# Nanobody mutants against a TlpA family protein disulfide reductase

The target is a TlpA family protein disulfide reductase from a Gemmatimonadota bacterium.

Target sequence: MAAVLALATAPLAGQQVGSTATPITVTDLNGAEVRLDARAAGKPMLLEFWATWCEVCEALMPTVRAAHARFGQQVDFVGINVTVNESKARVARWVEREKPPYRVMYDARGVAVRAFEAPATSYVVIIDAAGVIRYTGIGEDQDLQAQLSKVVAR

Starting nanobody, numbered sequentially like the target: QVQLVESGGGLVQAGGSLRLSCAASGRTDSIWFTGWFRQAPGKERDIVAAIWSRYGIPYYADSVKGRFTISRDNAKNTVYLQMNSLKPEDTAVYYCNAGAFDSTTGSVVDSWGQGTQVTVSS

Predicted complex (target, then binder):
Amino acid sequence: MAAVLALATAPLAGQQVGSTATPITVTDLNGAEVRLDARAAGKPMLLEFWATWCEVCEALMPTVRAAHARFGQQVDFVGINVTVNESKARVARWVEREKPPYRVMYDARGVAVRAFEAPATSYVVIIDAAGVIRYTGIGEDQDLQAQLSKVVAR
Amino acid sequence: QVQLVESGGGLVQAGGSLRLSCAASGRTDSIWFTGWFRQAPGKERDIVAAIWSRYGIPYYADSVKGRFTISRDNAKNTVYLQMNSLKPEDTAVYYCNAGAFDSTTGSVVDSWGQGTQVTVSS
Repeated sequence: MAAVLALATAPLAGQQVGSTATPITVTDLNGAEVRLDARAAGKPMLLEFWATWCEVCEALMPTVRAAHARFGQQVDFVGINVTVNESKARVARWVEREKPPYRVMYDARGVAVRAFEAPATSYVVIIDAAGVIRYTGIGEDQDLQAQLSKVVAR
Repeated sequence: QVQLVESGGGLVQAGGSLRLSCAASGRTDSIWFTGWFRQAPGKERDIVAAIWSRYGIPYYADSVKGRFTISRDNAKNTVYLQMNSLKPEDTAVYYCNAGAFDSTTGSVVDSWGQGTQVTVSS
């Protein structure tokens, strides 16, 4: 009999860096199904979990726009609306006005929030072209260009 | 599927404190977000504070940071909003909200309490 040492890893909020991102199917604002699978696409992906009422998300937006200006041709930018205290109509009007750089998903079934264990709005996940999570972060002070540089060079 | 009951509102002088409670019942294990929103007369309902159930991460609107604290009592399925250094501008009806996965609709749904009045006199 071998004593199996259960190596307990200290839990961190959200998915661990180095783990494989589970491919998911979510819906956009029109109800169309969208497959989110960086490995199958062969292209890195940035996910942001957000809401129209999230002031931290608004403060992060200039950083997201700058990152998209530099990396948007090489990285799939996806904004996951968390759908709490939201409506499709409100989100659609917000998108029309603010013109965010990312593709907008309306995660009404909570698929992305559950799959990525999103711990809060402003949560960013960067997934490389092999489908591996390389970065997670929360807050307005995220250096997304530095993180994306590491992922695109791979 | 989730019922929310707020309590703890009332009249208080500026500089005072109140503690609001939001007791949840029903399918409470499906809740992943609990928030406090407020609505002053003639205004839109605005977020005040929230707590994410899975990891207990708090969120605060800028207008309340440093004065309000959100917390959770897992044994009572209750979320609290401790409101210190109250200002007349905090006068509003305060609503508890929970975001939960509803198996009936297959969707994330909001549940709302009926609200509790907070009035801060100058």

All structures here, and all judgments of whether an edit strengthens, weakens or preserves binding, are computed rather than measured.

## Mutant 1: Tyr55→Gly

The binder's Tyr55, in CDR2, rests against target Ala13, Gly14 and Pro119, and hydrogen-bonds to Glu117 and the Gly14 backbone. Replacing it with glycine greatly worsens predicted binding.

The mutant cannot be placed reliably on the target. Glycine removes the side chain and loosens the backbone, which probably costs CDR2 an anchor. The starting design remains the baseline.

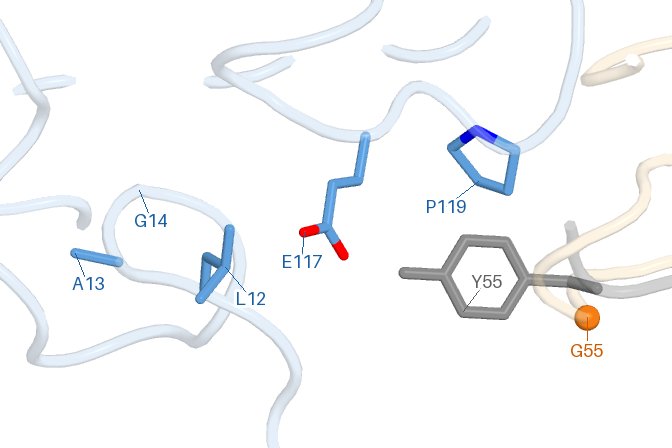
Tyr55→Gly near target Leu12, Ala13, Gly14, Glu117 and Pro119, with the old side chain gray, the new residue orange and target residues blue. Only one of the repeated predictions is pictured each time, with dashes for its possible hydrogen bonds; the text counts only contacts that most of the models share.

## Mutant 2: Gly99→Tyr

Gly99, in the binder's CDR3, only grazes target Val84. According to the structural model, tyrosine here increases binding.

The new residue lies against Val84 and hydrogen-bonds to the target's Asn85 backbone, likely filling space that glycine left empty. Elsewhere, binder Glu44 gains a salt bridge to target Arg90, while binder Tyr55 loses touch with target Gly14. This mutant becomes the baseline.

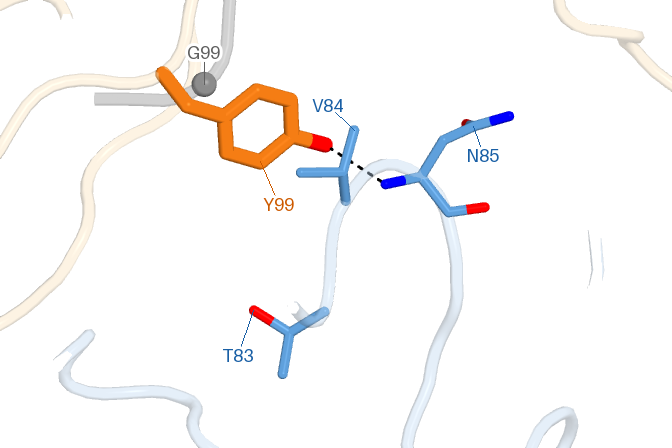
Gly99→Tyr beside target Thr83, Val84 and Asn85.

## Mutant 3: Gly106→Glu

The binder's Gly106, also in CDR3, brushes target Arg109. With glutamate in its place, the binder is expected to track the baseline closely.

Glu106 finds no lasting partner, despite the positive charge nearby, and binder Phe33 loses contact with target Trp53. The acid may simply stay in solvent. The edit is not kept.

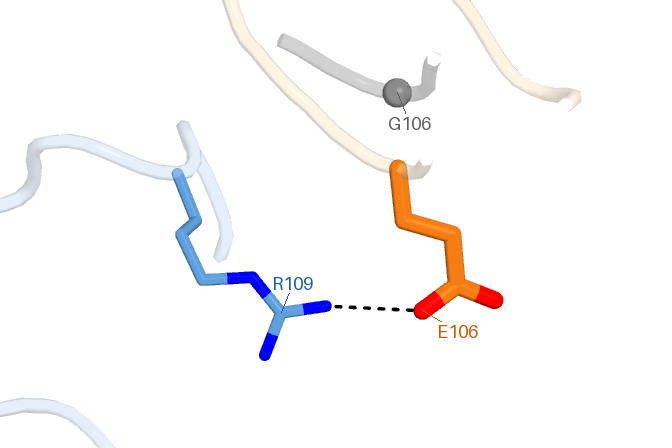
Gly106→Glu near target Arg109.

## Mutant 4: Phe101→Leu

Phe101 in the binder's CDR3 leans on target Arg114, a helix residue. Carrying leucine instead, the binder is predicted to attach less firmly.

Leu101 still touches Arg114, so the contacts alone do not explain the drop. A flat aromatic ring may suit arginine's long, positively charged side chain better than a branched aliphatic group does. Phe101 stays.

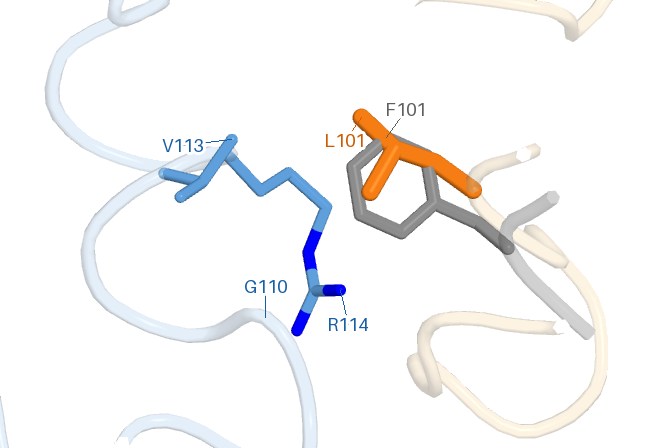
Phe101→Leu beside target Gly110, Val113 and Arg114.

## Mutant 5: Ile57→Leu

The binder's Ile57, in CDR2, lightly contacts target Pro119, Ala120 and Ile138. The leucine variant shows a loss of predicted affinity.

Leu57 still skims Pro119 and Ile138 but no longer reaches Ala120. That small difference is a thin explanation, and isoleucine's branching near the backbone may also help hold the local shape. The baseline is unchanged.

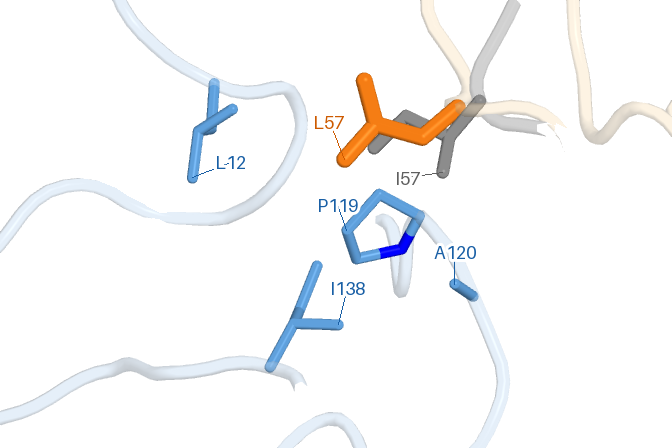
Ile57→Leu near target Leu12, Pro119, Ala120 and Ile138.

## Mutant 6: Trp52→Phe

Trp52 in the binder's CDR2 sits against target Val82, Pro119, Ala120 and Thr121. Swapping it for phenylalanine improves predicted binding.

Phe52 gives up Val82 and keeps the rest. Binder Trp32 now reaches Val82 and Ala118 on the target and hydrogen-bonds to the Ala118 backbone, so the smaller ring plausibly lets Trp32 settle in. The new baseline carries Tyr99 and Phe52.

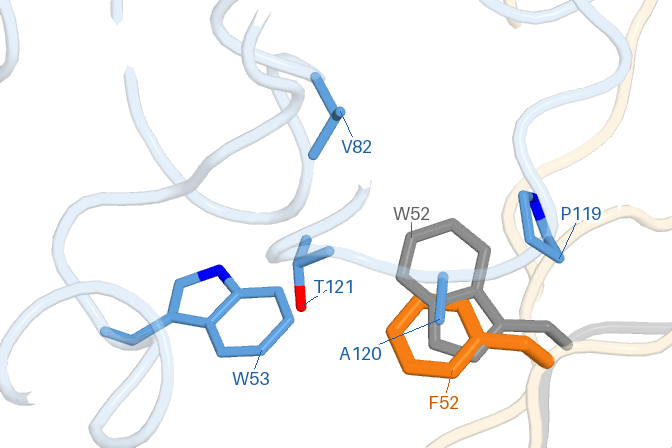
Trp52→Phe among target Trp53, Val82, Pro119, Ala120 and Thr121.

## Mutant 7: Gly106→Glu with Phe52 present

In this baseline, binder Gly106 still makes only glancing contact with target Arg109. The model indicates that glutamate leaves binding about the same.

Glu106 hydrogen-bonds to Arg109 through its own backbone, but forms no salt bridge. As before, the charge appears to add little, and the edit is dropped.

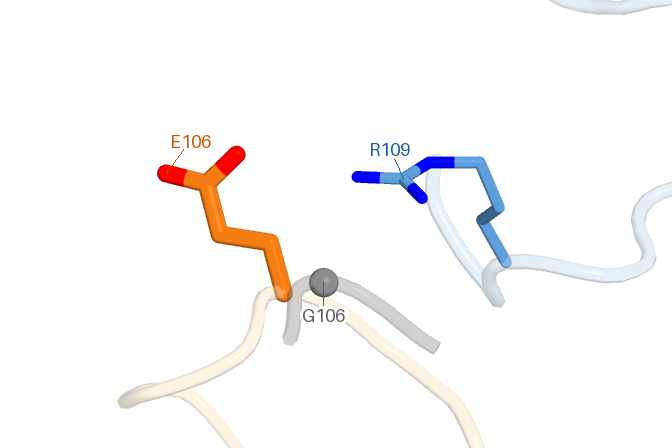
Gly106→Glu in the Phe52 background, near target Arg109.

## Mutant 8: Trp32→Met

The binder's Trp32, in CDR1, contacts target Val82, Val113 and Ala118 and hydrogen-bonds to the Ala118 backbone. With methionine here, the binder is predicted to fall far short of the baseline.

Met32 shifts toward target Gly110, Val113 and Arg114, leaving Val82 and Ala118. Binder Tyr55 also loses target Leu12, Ala13 and Pro119, and a new backbone hydrogen bond from binder Ile57 to Pro119 does not compensate. Methionine lacks the indole's breadth and its NH donor, either of which could matter. Trp32 stays.

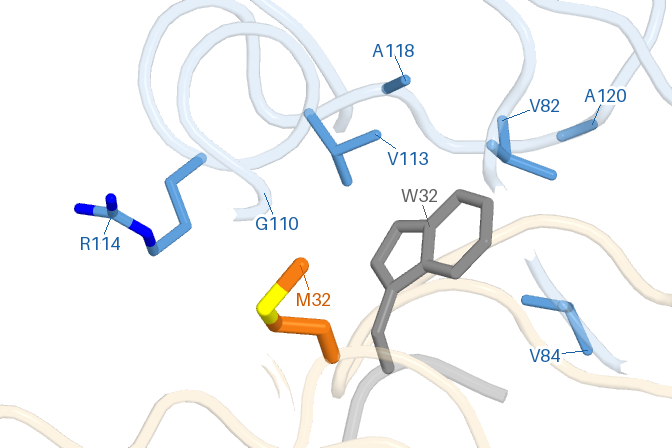
Trp32→Met among target Val82, Val84, Gly110, Val113, Arg114, Ala118 and Ala120.

## Mutant 9: Trp32→Leu

Leucine now replaces the same binder tryptophan, which spans target Val82, Val113 and Ala118. This mutant is expected to attach much less firmly.

Leu32 touches only target Arg114. Binder Phe52 picks up Val82, but binder Ile57 loses Ala120 and Phe101 loses Gly110. Together, the methionine and leucine results suggest that hydrophobicity alone is not enough at this site. The baseline stands.

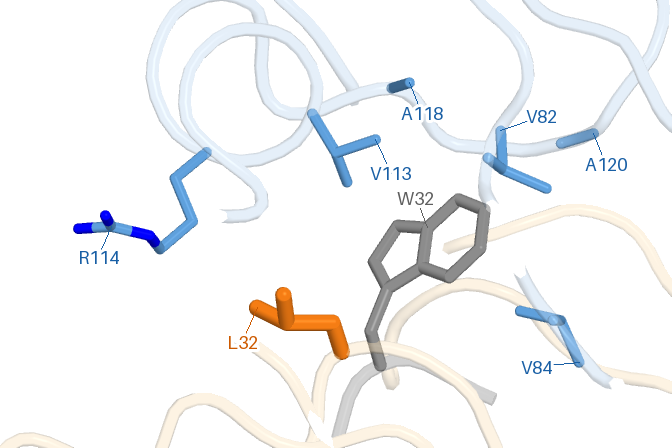
Trp32→Leu among target Val82, Val84, Val113, Arg114, Ala118 and Ala120.

## Mutant 10: Tyr55→Gly with Tyr99 and Phe52 present

Binder Tyr55 now lies against target Leu12, Ala13 and Pro119 and hydrogen-bonds to the Leu12 backbone. The glycine variant gives a large loss of predicted affinity.

Gly55 retains only a faint contact with Ala13, and binder Trp32 comes away from target Val82 and Ala118. The tyrosine thus seems to help seat CDR1 as well as its own loop, and it is retained.

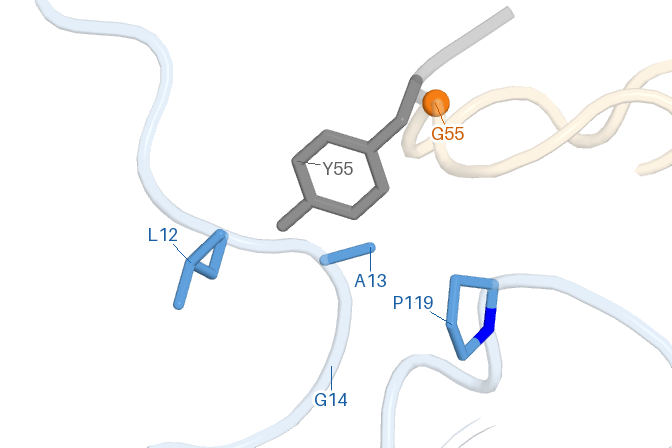
Tyr55→Gly near target Leu12, Ala13, Gly14 and Pro119.

## Mutant 11: Phe33→Tyr

Phe33 in the binder's CDR1 contacts target Trp53 and Val84. Adding a hydroxyl to make tyrosine sharply worsens predicted binding.

Tyr33 keeps Val84 but loses Trp53, and it makes no hydrogen bond to the target. The hydroxyl probably crowds a snug nonpolar site or is buried without a partner. Phe33 stays.

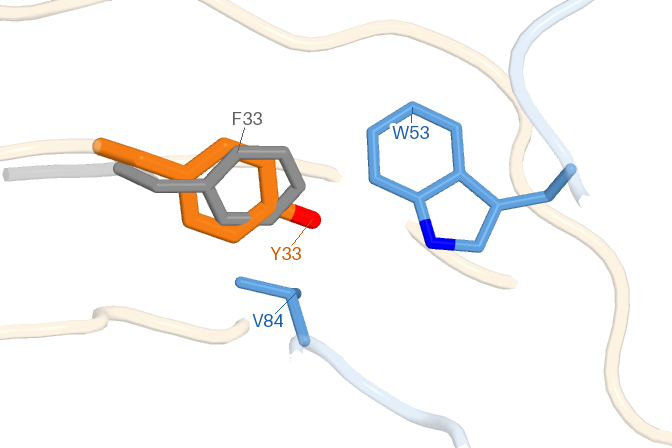
Phe33→Tyr beside target Trp53 and Val84.

## Mutant 12: Pro58→Leu

The binder's Pro58, in CDR2, has no persistent contact with the target. In the model, leucine at this position increases binding.

Leu58 makes no steady contact either. The gains are in the binder's framework, where Phe37 reaches target Val84 and Arg45 hydrogen-bonds to target Asn85, while binder Tyr55 lets go of Ala13. Removing proline's backbone constraint may let the nanobody sit differently, though the cause is uncertain. Leu58 joins Tyr99 and Phe52 in the baseline.

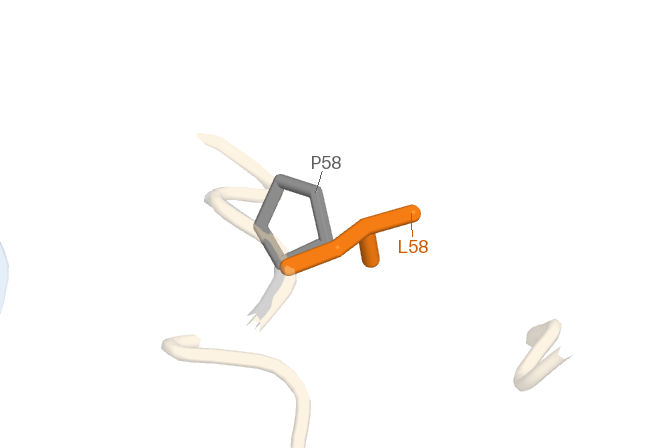
Pro58→Leu, with no target residue close enough to be drawn.

## Mutant 13: Tyr99→Leu

In this baseline, binder Tyr99 covers target Val84 and hydrogen-bonds to Thr83 and the Val82 backbone. With leucine substituted, the binder is expected to underperform the baseline by a wide margin.

Leu99 keeps the Val84 contact but not the hydrogen bonds, and the recent contacts from binder Phe37 and Arg45 disappear. Since tyrosine is favored over both glycine and leucine, the site likely needs its ring, its hydroxyl or both. The edit is discarded.

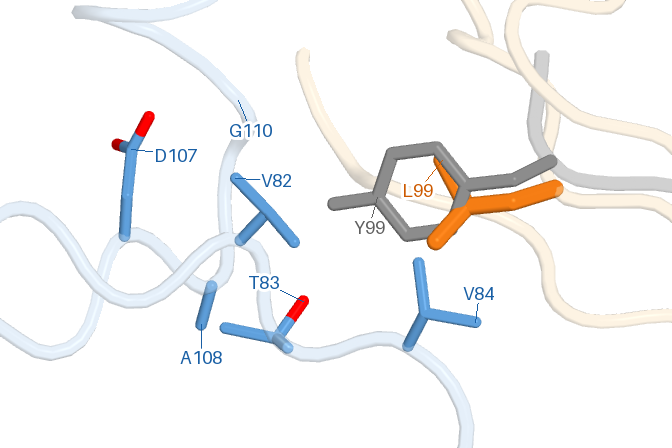
Tyr99→Leu near target Val82, Thr83, Val84, Asp107, Ala108 and Gly110.

## Mutant 14: Tyr55→Gly with Leu58 present

Here binder Tyr55 rests on target Leu12 and Pro119 without hydrogen-bonding to the target. Carrying glycine, the binder is predicted to attach far more weakly.

No dependable binding arrangement emerges. The ring's contact with Pro119 is common to every background tested, so packing probably matters more than any particular hydrogen bond. Tyr55 stays.

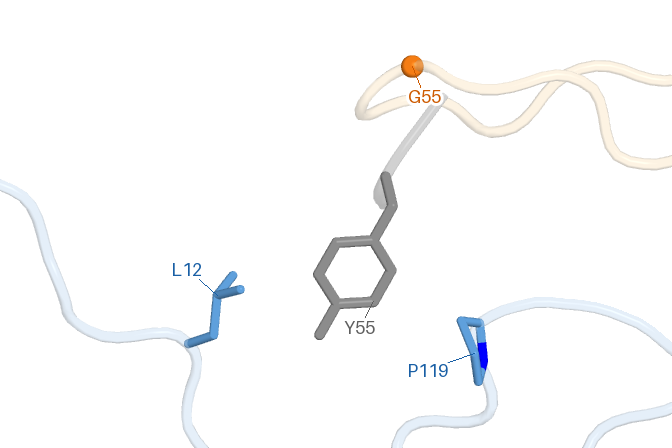
Tyr55→Gly, with the mutant overlaid on the earlier design's pose, near target Leu12 and Pro119.

## Mutant 15: Val108→Tyr

The binder's Val108, in CDR3, lies against target Arg109. The tyrosine variant has roughly the same predicted affinity as the baseline.

Tyr108 reaches target Gly110, Val113 and Arg114 and forms a backbone-to-backbone hydrogen bond with Arg109. However, binder Phe101 loses Gly110, Phe52 loses Pro119, and Tyr99 loses its bond to Val82. Gains and losses appear to cancel, and the edit is not kept.

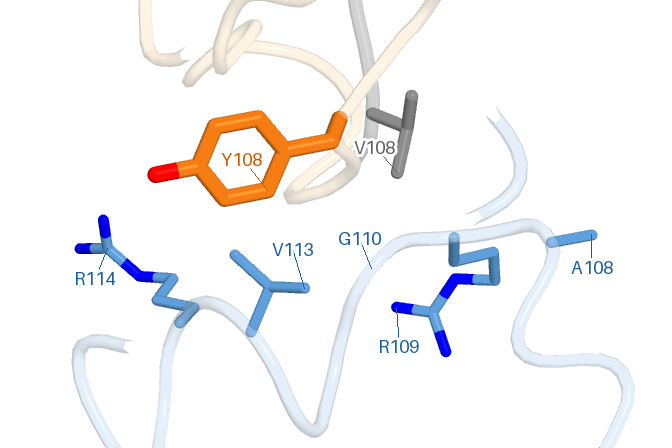
Val108→Tyr beside target Ala108, Arg109, Gly110, Val113 and Arg114.

## What the target wants from a binder

The best design is mutant 12, which combines Gly99→Tyr, Trp52→Phe and Pro58→Leu. It is predicted to bind far better than the starting nanobody, with a confidently modelled interface.

Final sequence: QVQLVESGGGLVQAGGSLRLSCAASGRTDSIWFTGWFRQAPGKERDIVAAIFSRYGILYYADSVKGRFTISRDNAKNTVYLQMNSLKPEDTAVYYCNAYAFDSTTGSVVDSWGQGTQVTVSS

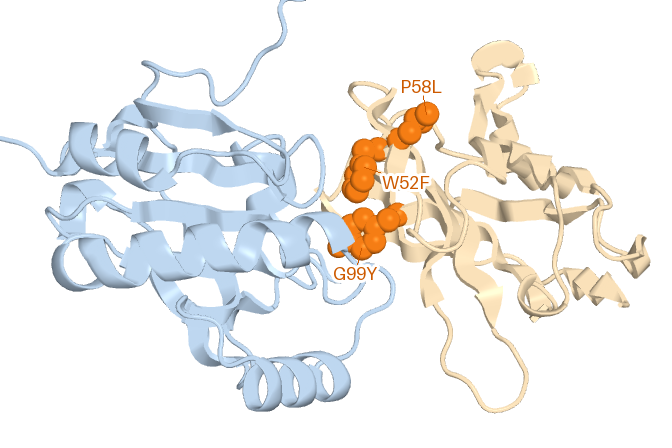
The final complex, with the target pale blue, the binder pale orange and side chains that differ from the start as orange spheres.

The predictions favor aromatic side chains, each matched to its site. In the binder's CDR1, Trp32 spans target Val82, Val113 and Ala118, while Phe33 meets target Trp53 and Val84. In CDR2, Phe52, Tyr55 and Ile57 gather around target Pro119, with phenylalanine preferred to tryptophan at 52 and leucine to proline at the neighboring position 58. In CDR3, Tyr99 supplies both packing and hydrogen bonds along target Val82 to Val84, and Phe101 lies against Gly110, Val113 and Arg114.

The modelled interface also includes salt bridges from binder Glu44 to target Arg90 and from binder Arg54 to target Glu117, and hydrogen bonds from binder Tyr59 to the target backbone at Trp53 and Glu55. These binder positions were not tested.

The predictions argue against glycine at binder position 55, methionine or leucine at 32, tyrosine at 33, and leucine at 57, 99 or 101. Glutamate at 106 and tyrosine at 108 are tolerated but bring no clear predicted gain.